Recognition of a Phyllobacterium DUF6894 protein by a nanobody

The surface covered by this nanobody comprised one face of a helix, the neighbouring strands and a loop, with charged and nonpolar side chains lying close together. The target was a DUF6894 family protein from Phyllobacterium, possibly a single domain of it.

Target sequence: MFQKRKECMGRYYFDLENGDGKTLDEEGVELADHAGAIKEASRIVTDLARDELMEIGKGKIWLTIRKSDGNILAVASLVFDTKYIDHQPVGES

Starting nanobody: QVQLVESGGGLVQAGGSLRLSCAASESTLSFRLMGWFRQAPGPEREFVATIRTRSGGEYYRNSVKGRFTISRDNAKNTVYLQMNNMKPEDTAVYYCAASNSYLLMSPSQVDYWGQGTQVTVSS

Backbone model:
């Protein structure tokens, strides 16, 4: 090949697992390289955790980066928990 | 029924700027994510940018990073796409999208679509 595509550019799939179950990414997104995909997964996980913290105050998030060949590149995960110590229940309002 | 109404599309010279708006018929906070997809001549709509309505987390297609900025104004139930340094390859119909999925980076994750607004970048 006289000119190759940048081998790092590819389509990556972000499969989510959390307390509500699994959400598979069927379409994926084009990203510059593996490092870019891992950085994007980290951003997604931390942003999603921020949203869930404000709503529930606890959660588990597993975000699996799947490559176009089906192989797993990486998993970004976060477990967050807020434990009440005061022995008084927090009412939902 | 949810309605999303895009505005701000049109013709712009390469290197120019446009700002798209998407007004939602109900609170933008009723969705986890809102954003923009585009369809050039061809079969598929592609992800452009999405924003988490509560936290404001922004996600961009790699080819528009640094040039496009998504934002929201929840008080006006509106999401914006500021498009700077536009290129002919940005020519497409731009669609507003809203979703209660945890992610919004593919068309299959969209719950509601707008009607689309044409953006044309002339060289």
């Amino acid at each position: 090949m006289f000119q190759k595509r940048k081998e790092c550019m590819g389509r990556y799939y972000f499969d989510l697992e959390n307390g509500d179950g699994k959400t598979l990414d069927e379409e994926g997104v084009e990203l510059a390289d593996h490092a870019g995909a891992i950085k994007e997964a980290s951003r997604i996980v931390t942003d999603l955790a921020r949203d869930e913290l404000m709503e529930i105050g606890k959660g588990k998030i597993w975000l699996t980066i799947r490559k176009s060949d089906g192989n797993i590149l990486a998993v970004a995960s976060l477990v967050f928990d807020t434990k009440y110590i005061d022995h008084q229940p927090v009412g939902e309002s | 029924q949810v309605q999303l109404v895009e505005s701000g599309g049109g013709l712009v010279q390469a290197g120019g700027s446009l700002r798209l708006s998407c007004a939602a018929s109900e609170s933008t906070l009723s969705f986890r994510l809102m954003g923009w997809f585009r369809q050039a001549p061809g079969p598929e709509r592609e992800f452009v940018a999405t924003i988490r309505t509560r936290s404001g987390g922004e996600y961009y297609r790699n080819s528009v990073k640094g040039r496009f900025t998504i934002s929201r104004d929840n008080a006006k139930n509106t999401v914006y796409l500021q498009m700077n340094n536009m290129k002919p390859e940005d020519t497409a119909v731009y669609y507003c999208a809203a979703s209660n999925s945890y992610l919004l980076m593919s068309p299959s994750q969209v719950d509601y679509w707008g009607q689309g607004t044409q953006v044309t970048v002339s060289s």

Residues are numbered sequentially along each chain, not by an antibody convention. At the outset, binder CDR2 lay along the target helix, around R43 to D51, while CDR3 reached target L16, E27 and V29. All structures and changes in binding described here were computed, and none was measured. Each candidate was made from, and compared with, the template, meaning the best design up to that point.

(1) Y102L replaced a CDR3 tyrosine that rested against target L16, N18, D20, L48 and E52 and hydrogen-bonded to D20. The candidate ranked lower and could not be placed reliably on the target. Leucine cannot make the hydroxyl's hydrogen bond, a loss this template may have been unable to absorb.

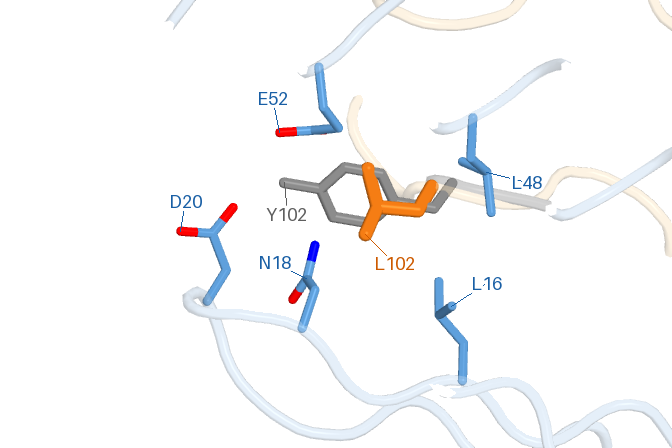
Y102L near target L16, D20 and L48, with the old side chain gray, the new one orange and target residues blue. The close-ups each come from a single predicted structure, whose polar contacts are dashed; some don't hold up in repeat predictions, and the text doesn't count them.

(2) S55T added a methyl group to a CDR2 serine that hydrogen-bonded to target D51. Predicted binding was weaker, and the binding mode became uncertain. Since threonine retains a hydroxyl, the contacts offered no clear explanation.

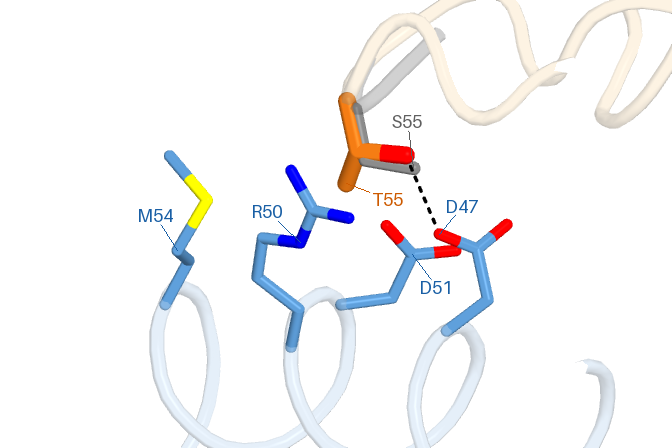
S55T beside target D47, R50 and D51.

(3) E58T/Y59F altered adjacent CDR2 residues. Binder E58 made a backbone hydrogen bond with target R43, while Y59 lay against target R43, I44 and D47, hydrogen-bonding to the last. The pair was inferior by the score and gave no dependable complex. Loss of the tyrosine hydroxyl was a plausible cause, although neither substitution was tested alone.

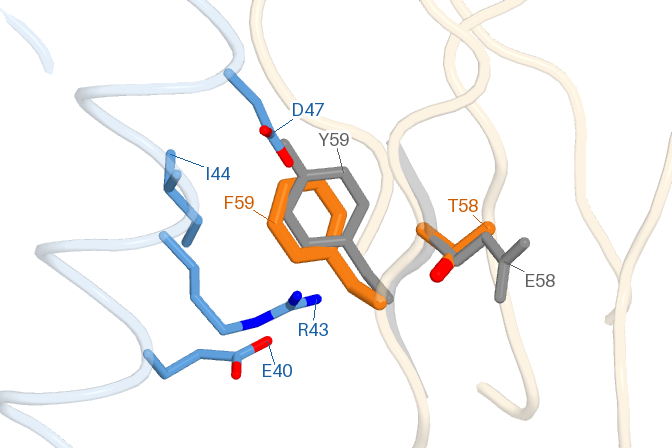
E58T/Y59F overlaid on the template's pose, near target R43, I44 and D47.

(4) S106D changed a CDR3 serine in contact with target E27. The modelled interface deteriorated, leaving the nanobody's position in doubt. The added carboxylate was probably repelled by the acidic target loop.

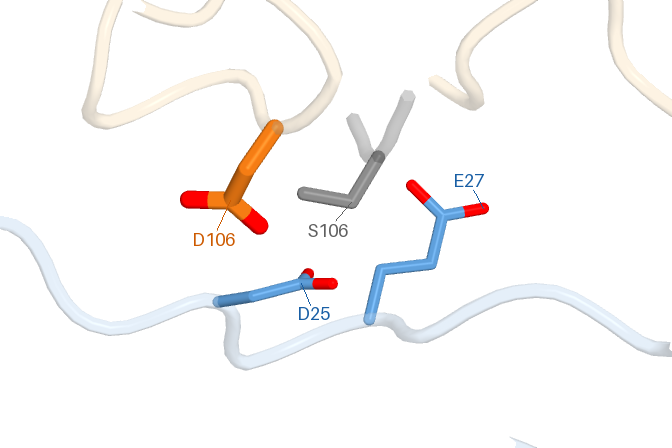
S106D beside target D25 and E27.

(5) G57P put proline in place of a CDR2 glycine that only grazed target D47 and R50. This candidate ranked below the template, with no well-defined docking. Proline restricts backbone angles and may have distorted the loop that presents the neighbouring contact residues.

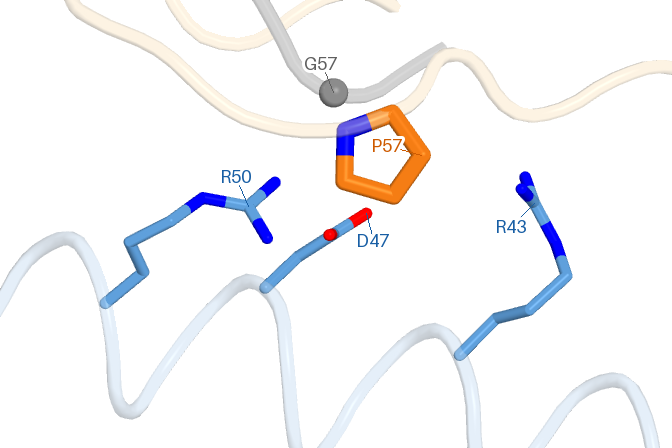
G57P overlaid on the template's pose, near target R43, D47 and R50.

(6) R52M exchanged a CDR2 arginine that lay across target D47 and L48 and formed a salt bridge with D51. The substitution was expected to reduce affinity, and no trustworthy arrangement emerged. Methionine offers a long nonpolar chain but nothing to pair with a carboxylate.

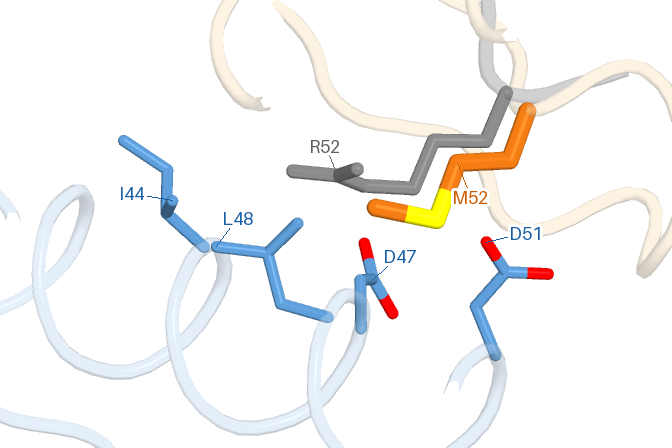
R52M near target D47, L48 and D51.

(7) R52K put lysine at the same position, where arginine paired with target D51. Predicted binding was weaker, again without a settled orientation. Positive charge alone therefore seemed insufficient: both results suggested a need for the reach and multiple hydrogen-bond donors of arginine's guanidinium group.

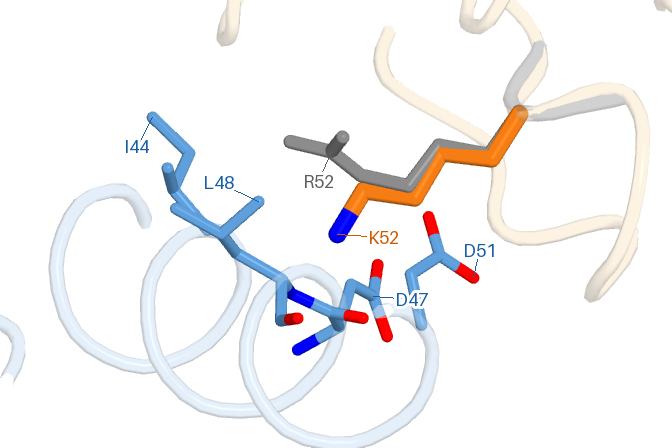
R52K overlaid on the template's pose, near target D47, L48 and D51.

(8) Y59I replaced the CDR2 tyrosine that covered target R43 and I44 and hydrogen-bonded to D47. The candidate was inferior by the score, and its placement was unreliable. Like the earlier phenylalanine, isoleucine lacks the hydroxyl, and it also gives up the flat ring that probably suited this face of the helix.

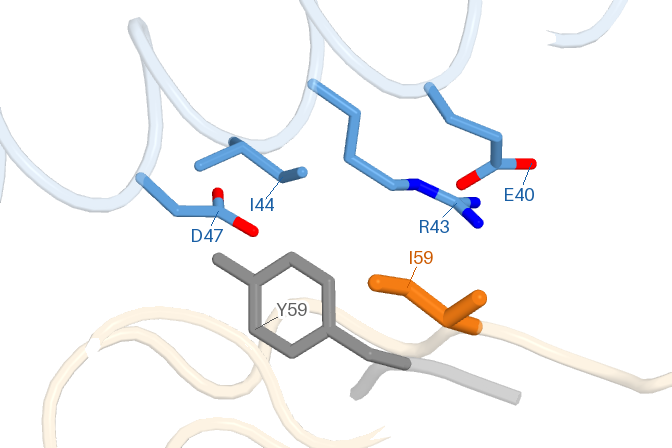
Y59I near target R43, I44 and D47.

(9) M105R changed a CDR3 methionine that leaned on target V29. The modelled interface improved greatly, and this candidate became the template. The arginine lay against target D25 and E27 and formed a salt bridge with D25. A long cationic side chain apparently complemented the acidic loop, anchoring CDR3 as methionine could not.

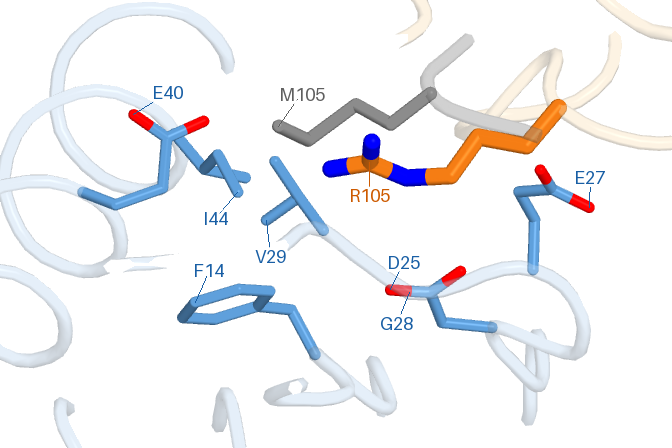
M105R near target D25, E27 and V29.

(10) Y102L was now applied to the template containing R105, removing the tyrosine's contacts with target L16, N18, D20, L48 and E52, including its hydrogen bond to D20. The candidate ranked higher and was carried forward. Leucine nestled among target L16, E17, N18, K22, T23 and L48, with a backbone hydrogen bond to T23. Elsewhere, binder Q109 gained contact with target T23 and binder R52 re-formed its salt bridge with target D51, while binder R32 lost packing against target E52. Only M105R distinguished this candidate from the first, so the new anchor may have allowed a smaller side chain to settle against the strands.

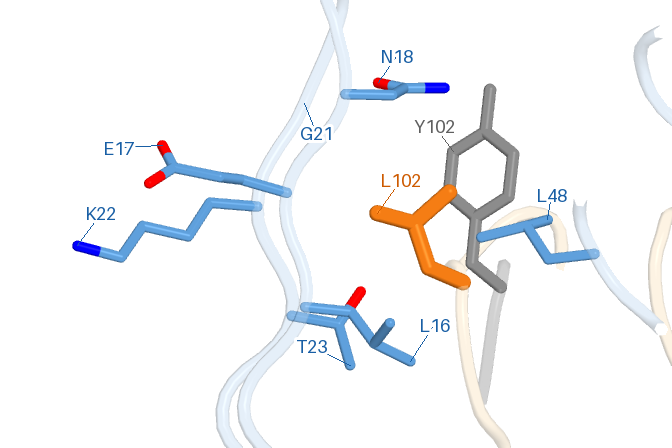
Y102L near target L16, N18, T23 and L48.

(11) G57A/L103I combined a substitution at the CDR2 glycine skirting target D47 with one at a CDR3 leucine touching target L16 and D25. Predicted binding was much weaker, and no credible complex was obtained. Alanine may have strained the CDR2 backbone, or isoleucine's branching may have spoiled the fit at target L16; their effects could not be separated.

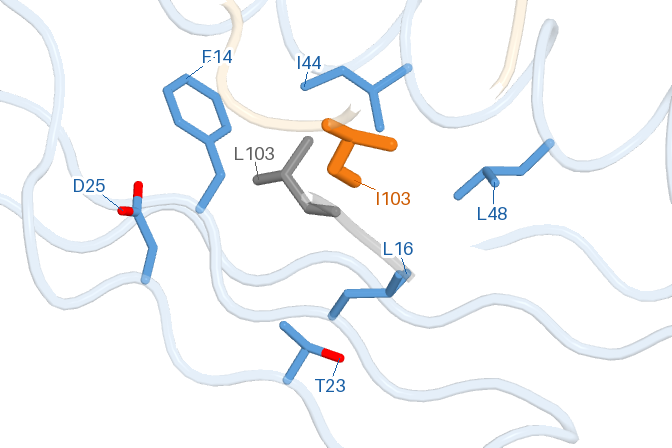
L103I near target F14, L16 and D25.

(12) L102F introduced an aromatic ring where binder leucine met target L16, E17, N18, K22, T23 and L48. The candidate was far inferior by the score. Phenylalanine kept only the contacts with target L16 and L48; the backbone hydrogen bond to T23 disappeared, as did binder Q109's packing on that residue. The bulkier ring probably held CDR3 away from the strand.

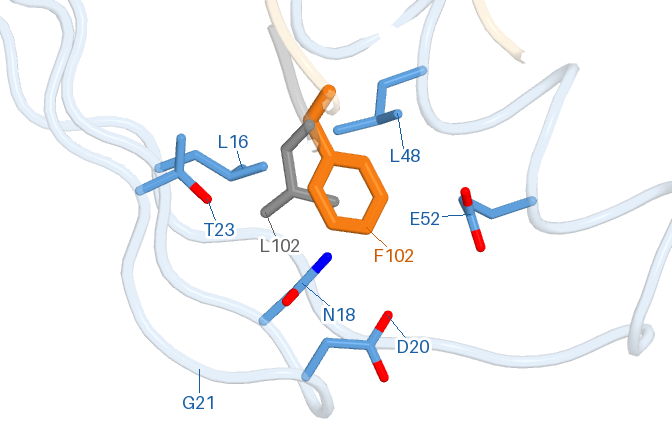
L102F near target L16, T23 and L48.

(13) R32S shortened a CDR1 arginine that formed a salt bridge with target E52. The modelled interface deteriorated. Serine made no persistent contact with the target, presumably lacking both the length and the charge to engage the glutamate.

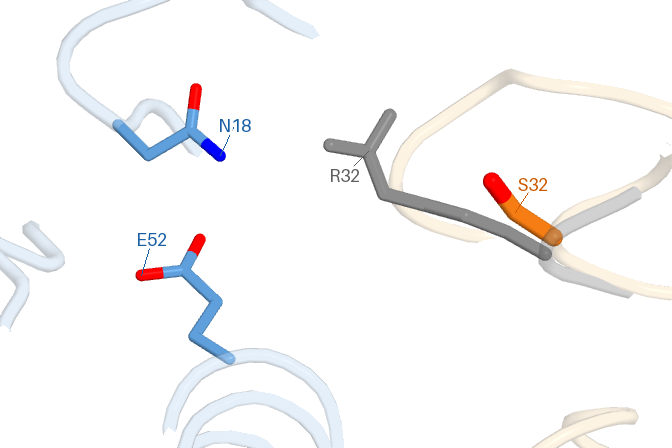
R32S near target N18 and E52.

(14) S101D placed an acid at a CDR3 serine that just brushed target T23. Predicted binding was essentially unchanged, and the template was kept. Aspartate made equally marginal contact, which suggested that this position lay clear of the target's carboxylates.

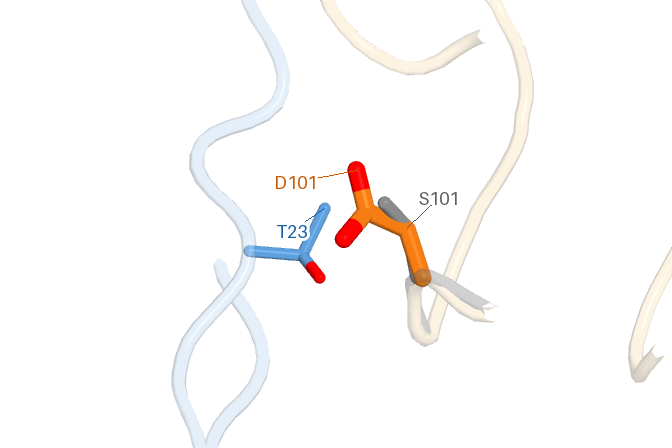
S101D beside target T23.

(15) S101G removed the side chain of the same serine at the edge of target T23. The candidate ranked about level with the template and was not adopted. Glycine also only skimmed T23, consistent with a side chain that contributed little here.

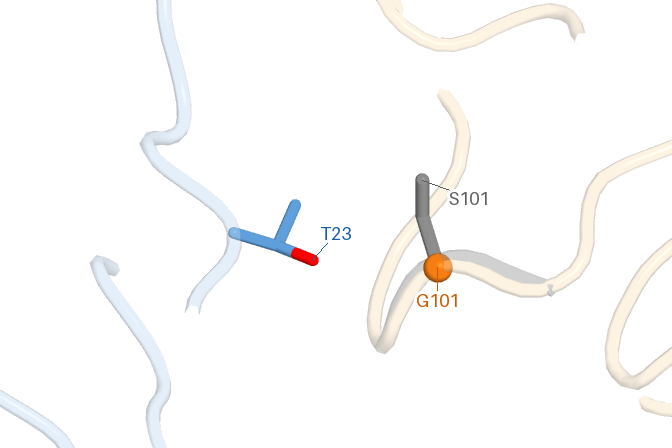
S101G beside target T23.

(16) R105Y replaced the CDR3 arginine that paired with target D25 and rested on E27 and V29. It was expected to reduce affinity sharply, and the complex could no longer be modelled with confidence. Tyrosine, like the original methionine, is sizeable but uncharged, reinforcing the inference that the loop favored a cation.

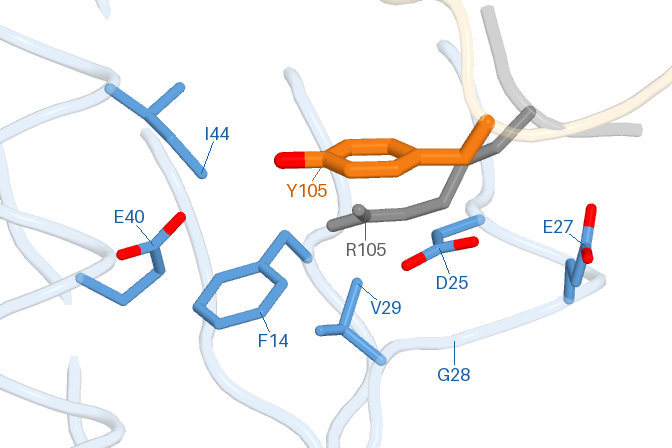
R105Y near target D25, E27 and V29.

(17) L33F/S55T changed a CDR1 leucine with no lasting target contact, together with the CDR2 serine that touched target R50 and hydrogen-bonded to D51. The pair was superior by the score and became the template. Binder F33 likewise stayed off the target, whereas T55 hydrogen-bonded to target D47 and lay against R50 and D51. Binder R52 gained a salt bridge with target D47, binder R54 contact with target D51, and framework F47 contact with target E27. CDR2 appeared better seated, but S55T alone had ranked lower on the starting design, so the gain could have depended on L33F or on the intervening CDR3 substitutions.

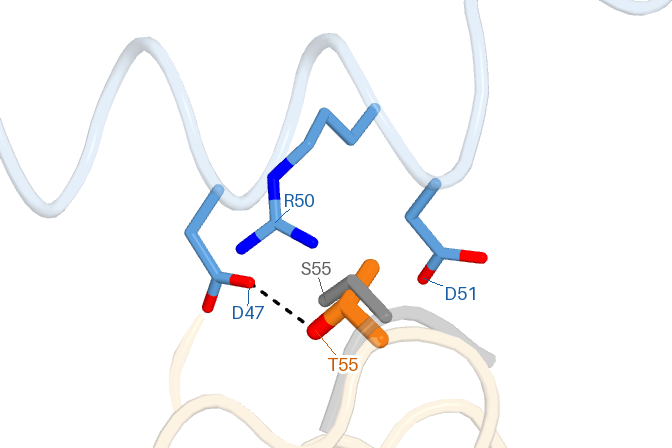
S55T beside target D47, R50 and D51.

(18) L103F enlarged the CDR3 leucine that sat against target L16. The candidate ranked far lower, with no convincing bound arrangement. Together with the earlier pair containing isoleucine, this suggested a site sensitive to side-chain shape, where a nonpolar character was not enough.

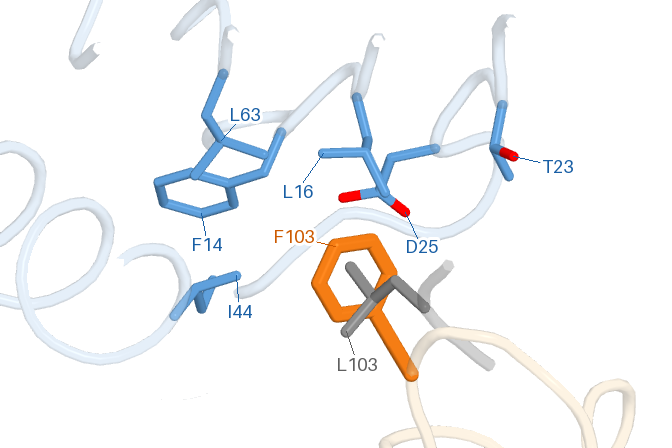
L103F near target F14, L16 and I44.

The best design overall was candidate 17, carrying L33F/S55T/Y102L/M105R. Its predicted binding was far stronger than that of the starting nanobody, and its interface was modelled with confidence.

Final nanobody: QVQLVESGGGLVQAGGSLRLSCAASESTLSFRFMGWFRQAPGPEREFVATIRTRTGGEYYRNSVKGRFTISRDNAKNTVYLQMNNMKPEDTAVYYCAASNSLLLRSPSQVDYWGQGTQVTVSS

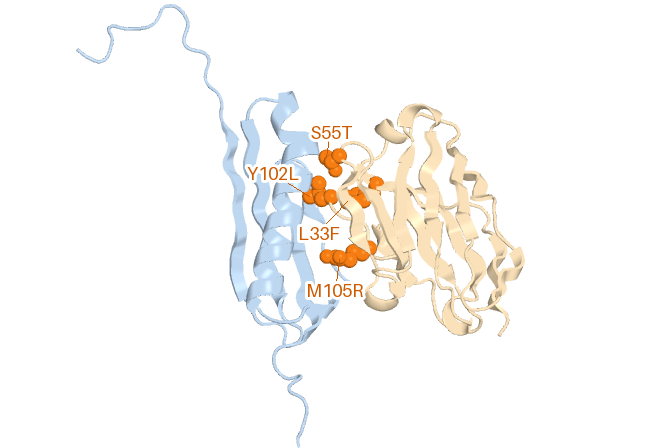
The final complex, with the target pale blue, the binder pale orange and side chains differing from the start as orange spheres.

The predictions favored arginines facing the target's acids: binder R105 at target D25, R52 at D47 and D51, and R32 at E52. Between the helix and the loop, they favored leucine at binder 103 against target L16 and, once R105 was present, leucine at binder 102 against target L16, T23 and L48. Along the helix, binder Y59 supplied a ring and a hydroxyl for target R43, I44 and D47, while T55 was favored only alongside F33 in the later template. Binder 101 tolerated both substitutions tried.

The predictions disfavored removing those arginines, even for lysine at binder 52, as well as phenylalanine at 102 or 103, proline in place of G57, and an acid at 106 facing target E27. Because Y102L and S55T each fared differently in different sequence contexts, these preferences are best treated as conditional on the surrounding residues.